User: The target is large ribosomal subunit protein uL13: MGLSNRAIIIDGKNHLLGRLASIVAKKLLQGDKVVVLRAEEIVISGNFHRSKLKYMSFLRKRCNINPARGAFHYRAPGKIFWRTVRGMLPHKTNRGNEALKNLRAYEGVPAKYQKTKSLHAPSASRFRLQPRRKFCVVGRLSHEVGWQFQDVVAKLEAKRKVKGAAYFEQKKKMDKLAVQAKKNAAPKIAQYQKIIEALGYN

The starting nanobody is: QVQLVESGGGLVQPGGSLRLSCAASRSIAGALSVGWYRQAPGKERESVASHFFFGFTYYADSVKGRFTISRDNAKNTVYLQMNSLKPEDTAVYYCTTELFDEEDISWGQGTQVTVSS

Folding the sequences together gives this model.
């Protein structure tokens, strides 16, 4: 019963858009809360130019009417992912609407998630593609069709990666120390186990 | 808004096949997705199939291997080929499209599919 308060945090990097969205949709319908990070690093299999032409064909038919509105947020990687998941849910039902409220998709890694371990979905990994299969990154597609924040996200991600590398090296040292501390304590623990067994406990 | 008109529904025996068609009033070539939903009597509406602009096709588990969504951009038409039909496939089937710049999904009026002896 308490699992509804914890979010499943998934790193979007190197995951196929459609497969990841399908997995997330199923988890949302089960009542899980899902956060997808680095949506700009999600990939689409197939030729980039074909995907771009399909999207640009749609935009040309709607006429470029208003440059001042924030219309280009529809084209952000996180929004593209969110709308893909929406197409897999029972839209206009209470169940589907509530499930969708449990999804958050971000470009980059927001501050509140920078020290949180994220998961991978192996069945949606782009490395399950055949070796010659072309792919493109959603962030590139979004940028080419008007998303204006690719550079900002890239700069923030570069800064985060420098901090993460430093933290990883520190944690590696501390983990080695913890393993040695367990080794130093093992004879004492074994002695207590003998006493417990002599008293009839298991 | 996109106006959508479904056709091809009807009565069919179990094991039979039907092909639903959906004519769109505007080009759907650049749509984020096109799809089919269904609603059986007394049940909530459910997603049956969706075809996304990046080439991925979603199918509900209950129809995988039996139904195929497709489209003909020259005719501005979306299809749902339904094979090996079962009585539980009986429902009103709705065509949908989602455009990149819209906040909501456009729906057709629905076409009835009935699978019975």

Where do they meet?

Reply: The site is mostly helical, with a hydrophobic patch around target Leu17, Ile44 and Leu141 and a largely basic stretch from Arg83 to Lys92. All structures and outcomes here are computed predictions, not laboratory measurements. Numbering is sequential, without an antibody scheme, and each variant modifies the best nanobody so far, the template.

User: What about threonine in place of Ser27 and lysine in place of Phe53?

Reply: Ser27 grazes target Lys61, while Phe53 rests against target Ile44 and Leu141. The variant ranks far worse and has no reliable pose. A charge on that hydrophobic patch may be responsible, though neither substitution is isolated.

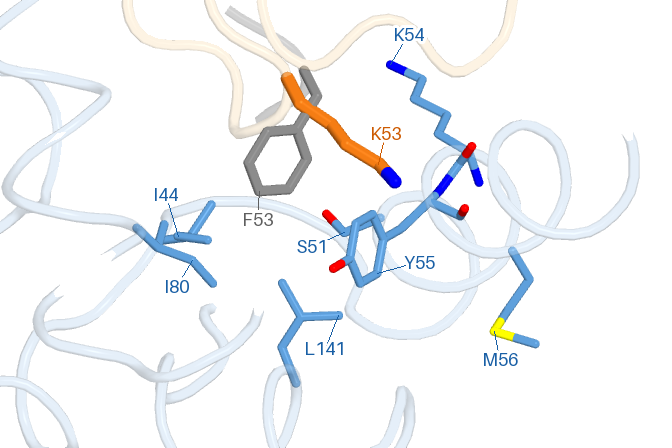
Lysine (orange) in place of Phe53 (gray), overlaid on the template's pose near target Ile44 and Leu141 (blue). Only one of the repeated predictions is pictured each time, with dashes for its possible hydrogen bonds; the text counts only contacts that most of the models share.

User: Arginine in place of Phe56, with isoleucine in place of Phe100?

Reply: Phe56 touches target Gly18, Arg19 and Met88, and Phe100 meets target Phe58. This is far inferior by the score, with uncertain docking. Lost aromatic packing or repulsion from target Arg19 could explain it.

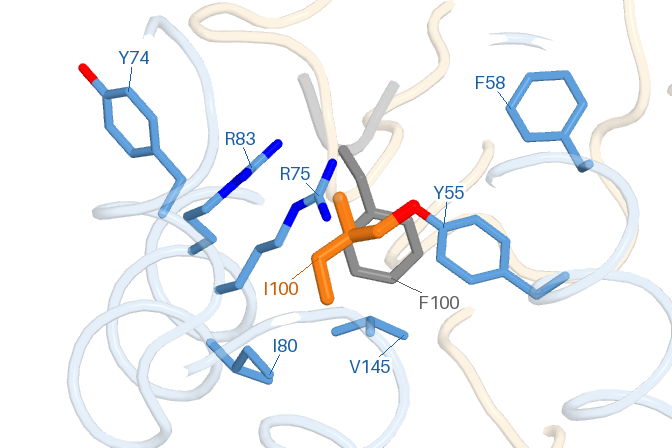
Isoleucine in place of Phe100, near target Phe58 and Tyr74.

User: Tyrosine in place of Phe53 and leucine in place of Tyr58?

Reply: Phe53 occupies the hydrophobic patch, and Tyr58 leans on target Met88. The modelled interaction gets much weaker, and no dependable pose emerges. Burying a hydroxyl and removing a ring might each cost something.

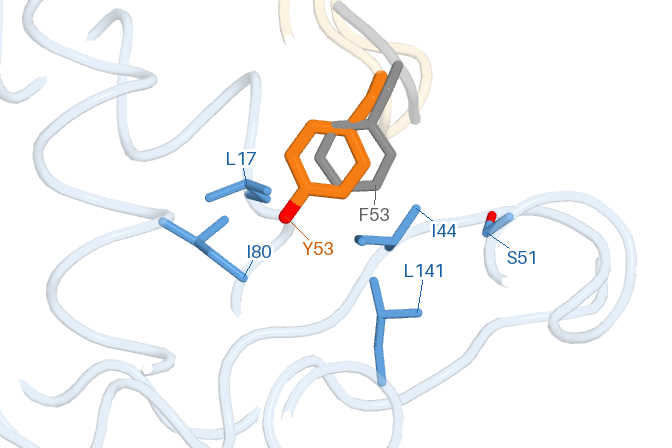
Tyrosine in place of Phe53, overlaid on the template's pose near target Ile44 and Leu141.

User: Aspartate in place of Ser50?

Reply: Ser50 hydrogen-bonds to the backbone of target Gly87. The substitution is expected to reduce affinity sharply. No convincing pose remains, perhaps because a carboxylate fits poorly against that backbone.

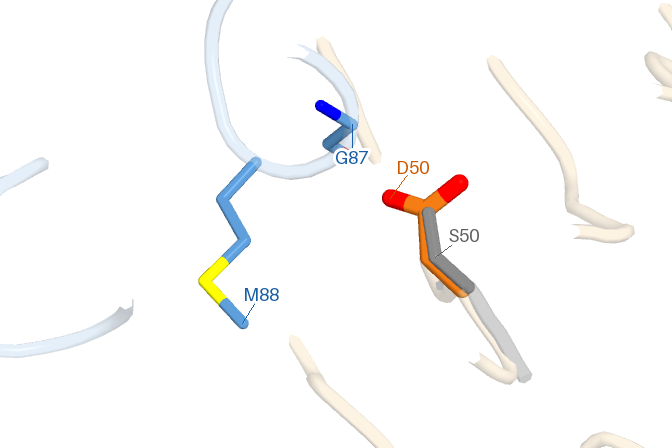
Aspartate in place of Ser50, overlaid on the template's pose beside target Gly87 and Met88.

User: Aspartate in place of Leu99?

Reply: Leu99 hydrogen-bonds through its backbone to target Arg83. The ranking hardly moves, so the template stays. That bond survives, and binder Asp101 gains a salt bridge to target Arg75. The side chain at 99 probably matters little.

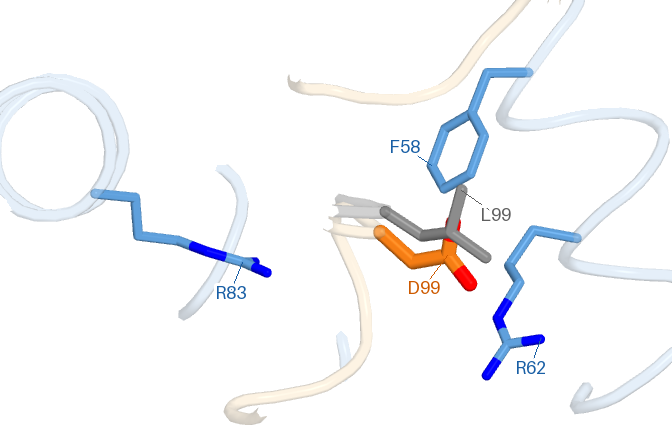
Aspartate in place of Leu99, near target Arg62 and Arg83.

User: Asparagine in place of Gly30?

Reply: Gly30, in CDR1, only brushes target Phe58. This variant ranks better and becomes the template. Asn30 reaches target Tyr55 and Leu59, plausibly supplying packing that glycine cannot.

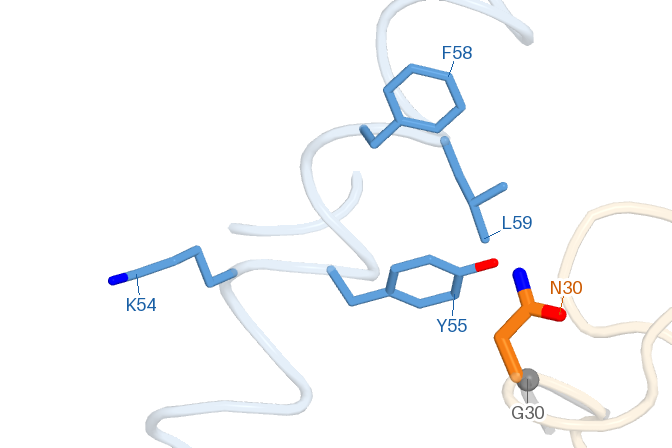
Asparagine in place of Gly30, near target Tyr55 and Leu59.

User: Serine in place of Asn30, with aspartate in place of Glu98?

Reply: Asn30 has those new contacts, and Glu98 forms salt bridges with target Arg83 and Arg86. The variant is predicted to bind more tightly, so both substitutions carry forward. Ser30 keeps target Leu59, binder Ala29 picks up target Tyr55, and Asp98 retains both bridges. Shorter side chains may fit more comfortably, but the credit cannot be divided.

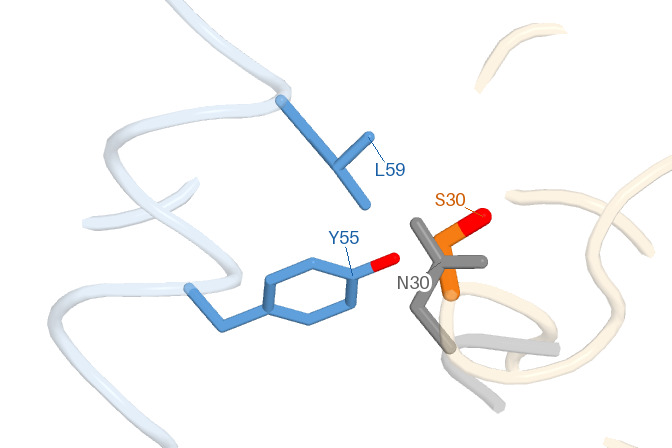
Serine in place of Asn30, near target Tyr55 and Leu59.

User: Phenylalanine in place of both Ala31 and Leu32?

Reply: Ala31 has no lasting contact, and Leu32 lies against target Arg83. The result is level by the score, leaving the template unchanged. Phe31 finds no partner, while Phe32 adds target Ile80 and Thr84. Losses elsewhere, including binder Ala29 against target Tyr55, may offset the gains.

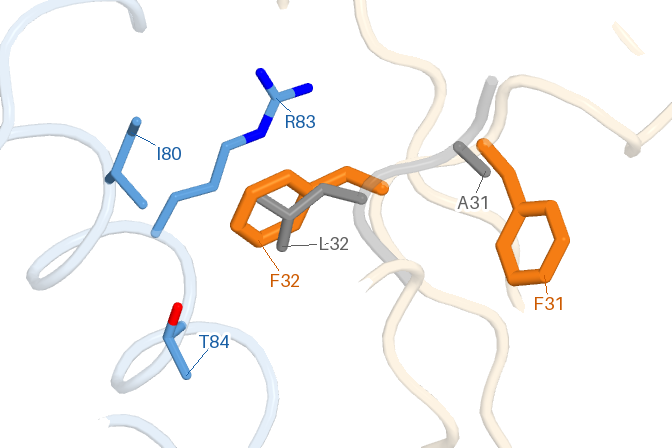
Phenylalanines in place of Ala31 and Leu32, with target Ile80, Arg83 and Thr84.

User: Aspartate in place of Leu99, now with leucine in place of Ile105?

Reply: Leu99 has its backbone bond, and Ile105 touches target Arg86 and His91. The variant is predicted to bind far more weakly. Asp99 keeps the bond, but Leu105 loses Arg86, and binder Phe53 and Phe100 shed contacts. Since Asp99 is neutral on an earlier template, the altered branching at 105 is the likelier cause.

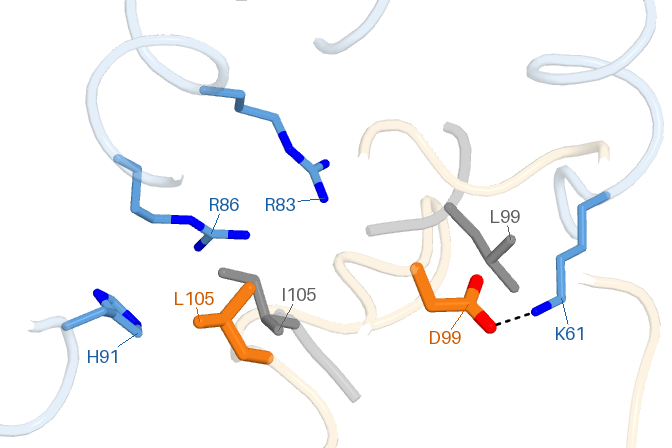
Leucine in place of Ile105 and aspartate in place of Leu99, near target Arg83, Arg86 and His91.

User: Methionine in place of Phe54, aspartate in place of Glu103 and valine in place of Ile105?

Reply: Phe54 covers target Leu17, Gly18, Ile44 and Thr84. Glu103 hydrogen-bonds to target Tyr74 and Arg86, and Ile105 spans target Arg86 and His91. The combination ranks worse. Met54 touches target Ile44 and Phe48, Asp103 loses both bonds, and Val105 keeps only His91. Reduced reach or bulk at any of them could matter.

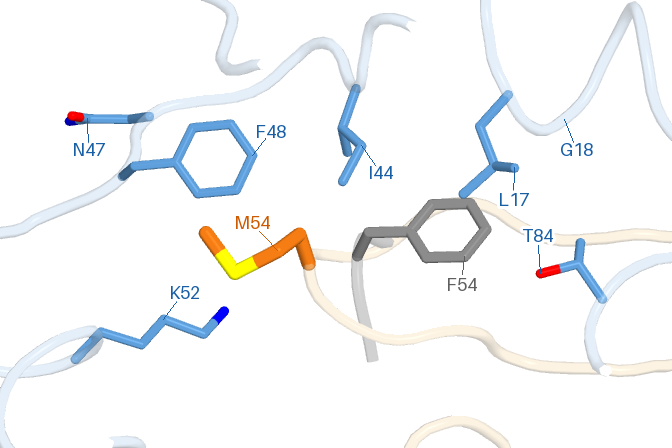
Methionine in place of Phe54, near target Leu17, Ile44 and Phe48.

User: Phenylalanine in place of Ala31 and Leu32 again, plus methionine in place of Phe53?

Reply: Ala31 is free and Leu32 meets target Arg83. Phe53 now touches target Phe48, Met56 and Leu141, with a backbone bond to target Lys52. The modelled interaction gets stronger, making this the template. In a shifted pose, Met53 lies against target Lys54, Tyr55 and Phe58, its backbone bonding to Lys54. Phe32 contacts target Tyr55, Phe58, Arg83 and Thr84, while Phe31 stays unengaged. The phenylalanine pair alone is neutral, so methionine makes the difference in their company, perhaps because its flexibility lets the loops resettle.

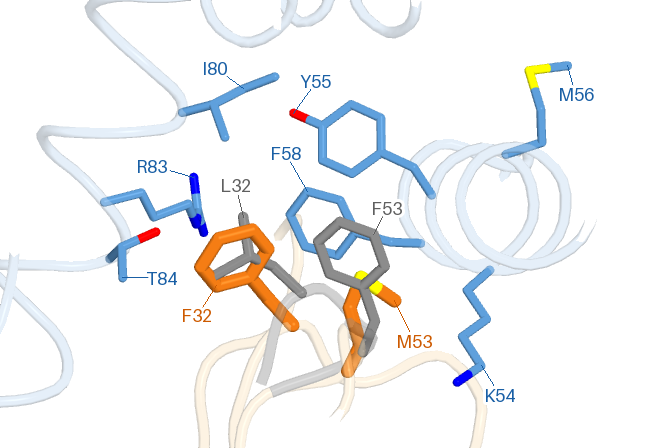
Methionine in place of Phe53 and phenylalanine in place of Leu32, near target Tyr55, Phe58 and Arg83.

User: Histidine in place of Tyr58?

Reply: Tyr58 sits against target Ser22 and Met88. Predicted affinity is about the same, and the template keeps tyrosine. His58 holds both contacts and hydrogen-bonds to Ser22, suggesting that another polar ring can serve.

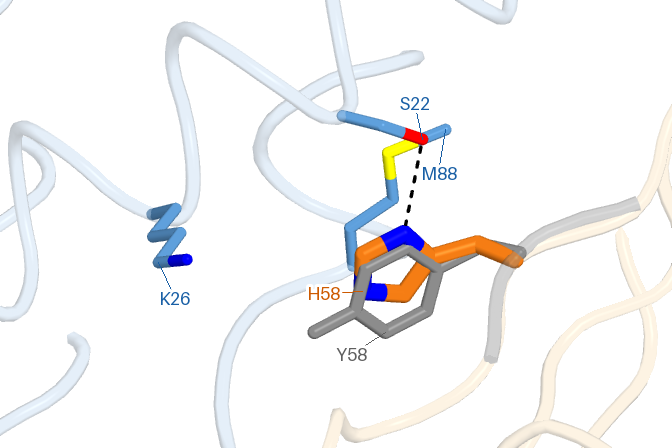
Histidine in place of Tyr58, near target Ser22 and Met88.

User: Histidine in place of Phe54 and glutamate in place of Asp104?

Reply: Phe54 now nestles among target Leu17, Ile44, Ser51, Tyr55 and Leu141, whereas Asp104 skims target Cys63. The variant is inferior by the score. The pose moves, and His54 keeps Leu17 and Ile44 while bonding to target Thr84. Glu104 has no stable partner. A polar ring probably suits this patch less well, though the effects are not separated.

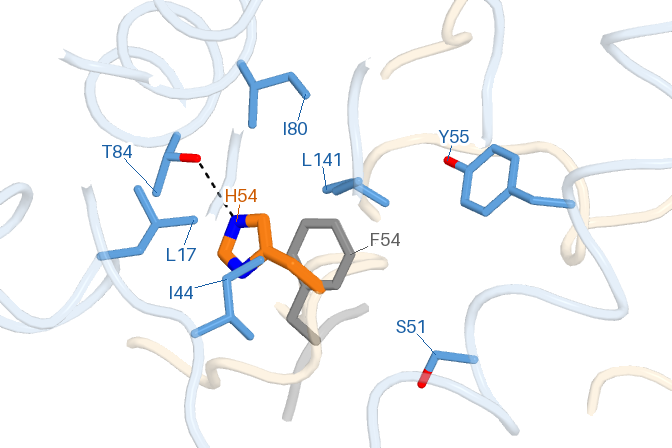
Histidine in place of Phe54, near target Leu17, Ile44 and Thr84.

User: Asparagine in place of Ser33, leucine in place of Phe54 and valine in place of Tyr58?

Reply: Ser33 scarcely reaches target Gly87, Phe54 fills the hydrophobic patch, and Tyr58 meets target Ser22 and Met88. Together these substitutions are expected to reduce affinity. Asn33 stays marginal, Leu54 retains only target Ile44 and Leu141, and Val58 loses Ser22. The smaller side chains likely cover less than the rings.

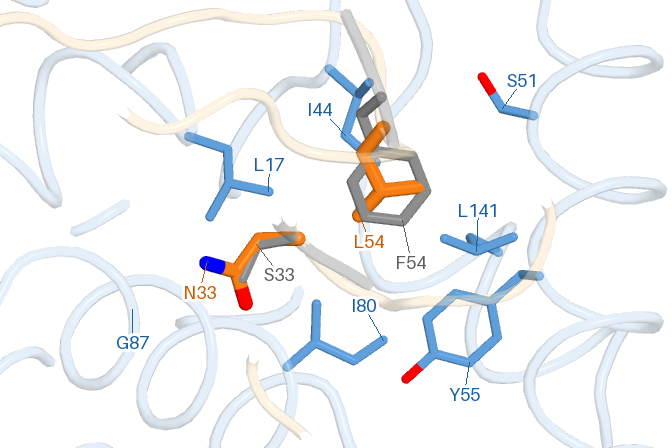
Leucine in place of Phe54 and asparagine in place of Ser33, with target Ile44, Gly87 and Leu141.

User: Valine in place of Phe54?

Reply: Phe54 stretches across the same patch, from target Leu17 to Tyr55. The variant ranks far worse. Val54 reaches only target Ile44 and Leu141, the pose shifts, and binder Phe32 loses target Phe58 and Thr84. Hydrophobicity without bulk appears insufficient here.

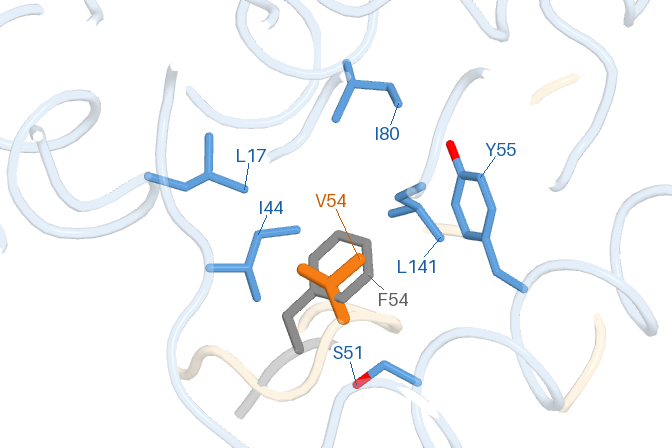
Valine in place of Phe54, near target Leu17, Ile44 and Leu141.

User: Which design is best overall?

Reply: The template carrying Ser30, Phe31, Phe32, Met53 and Asp98 ranks far better than the start and has a confidently predicted interface: QVQLVESGGGLVQPGGSLRLSCAASRSIASFFSVGWYRQAPGKERESVASHFMFGFTYYADSVKGRFTISRDNAKNTVYLQMNSLKPEDTAVYYCTTDLFDEEDISWGQGTQVTVSS

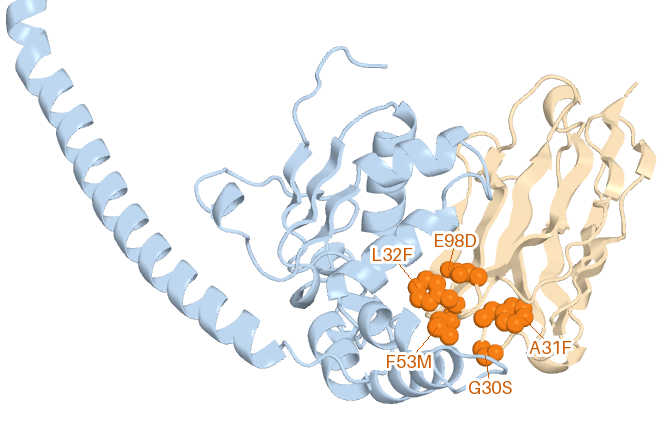
The final complex, with the target pale blue, the binder pale orange and side chains differing from the start as orange spheres.

User: What does this target want from a binder?

Reply: The predictions favor a largely hydrophobic CDR2: a large nonpolar ring at 54 against target Leu17, Ile44 and Leu141, flanked by aromatics at 52, 56 and 58. They also favor flexible Met53 together with Phe32 against target Tyr55 and Phe58, a small polar residue at 30, and an acid at 98 facing target Arg83 and Arg86.

They argue against aspartate at 50, where serine bonds to the target backbone, and against shrinking Phe54. Lysine or tyrosine at 53, arginine at 56, and replacing Phe100 or Ile105 also look risky, though that evidence comes only from combined substitutions.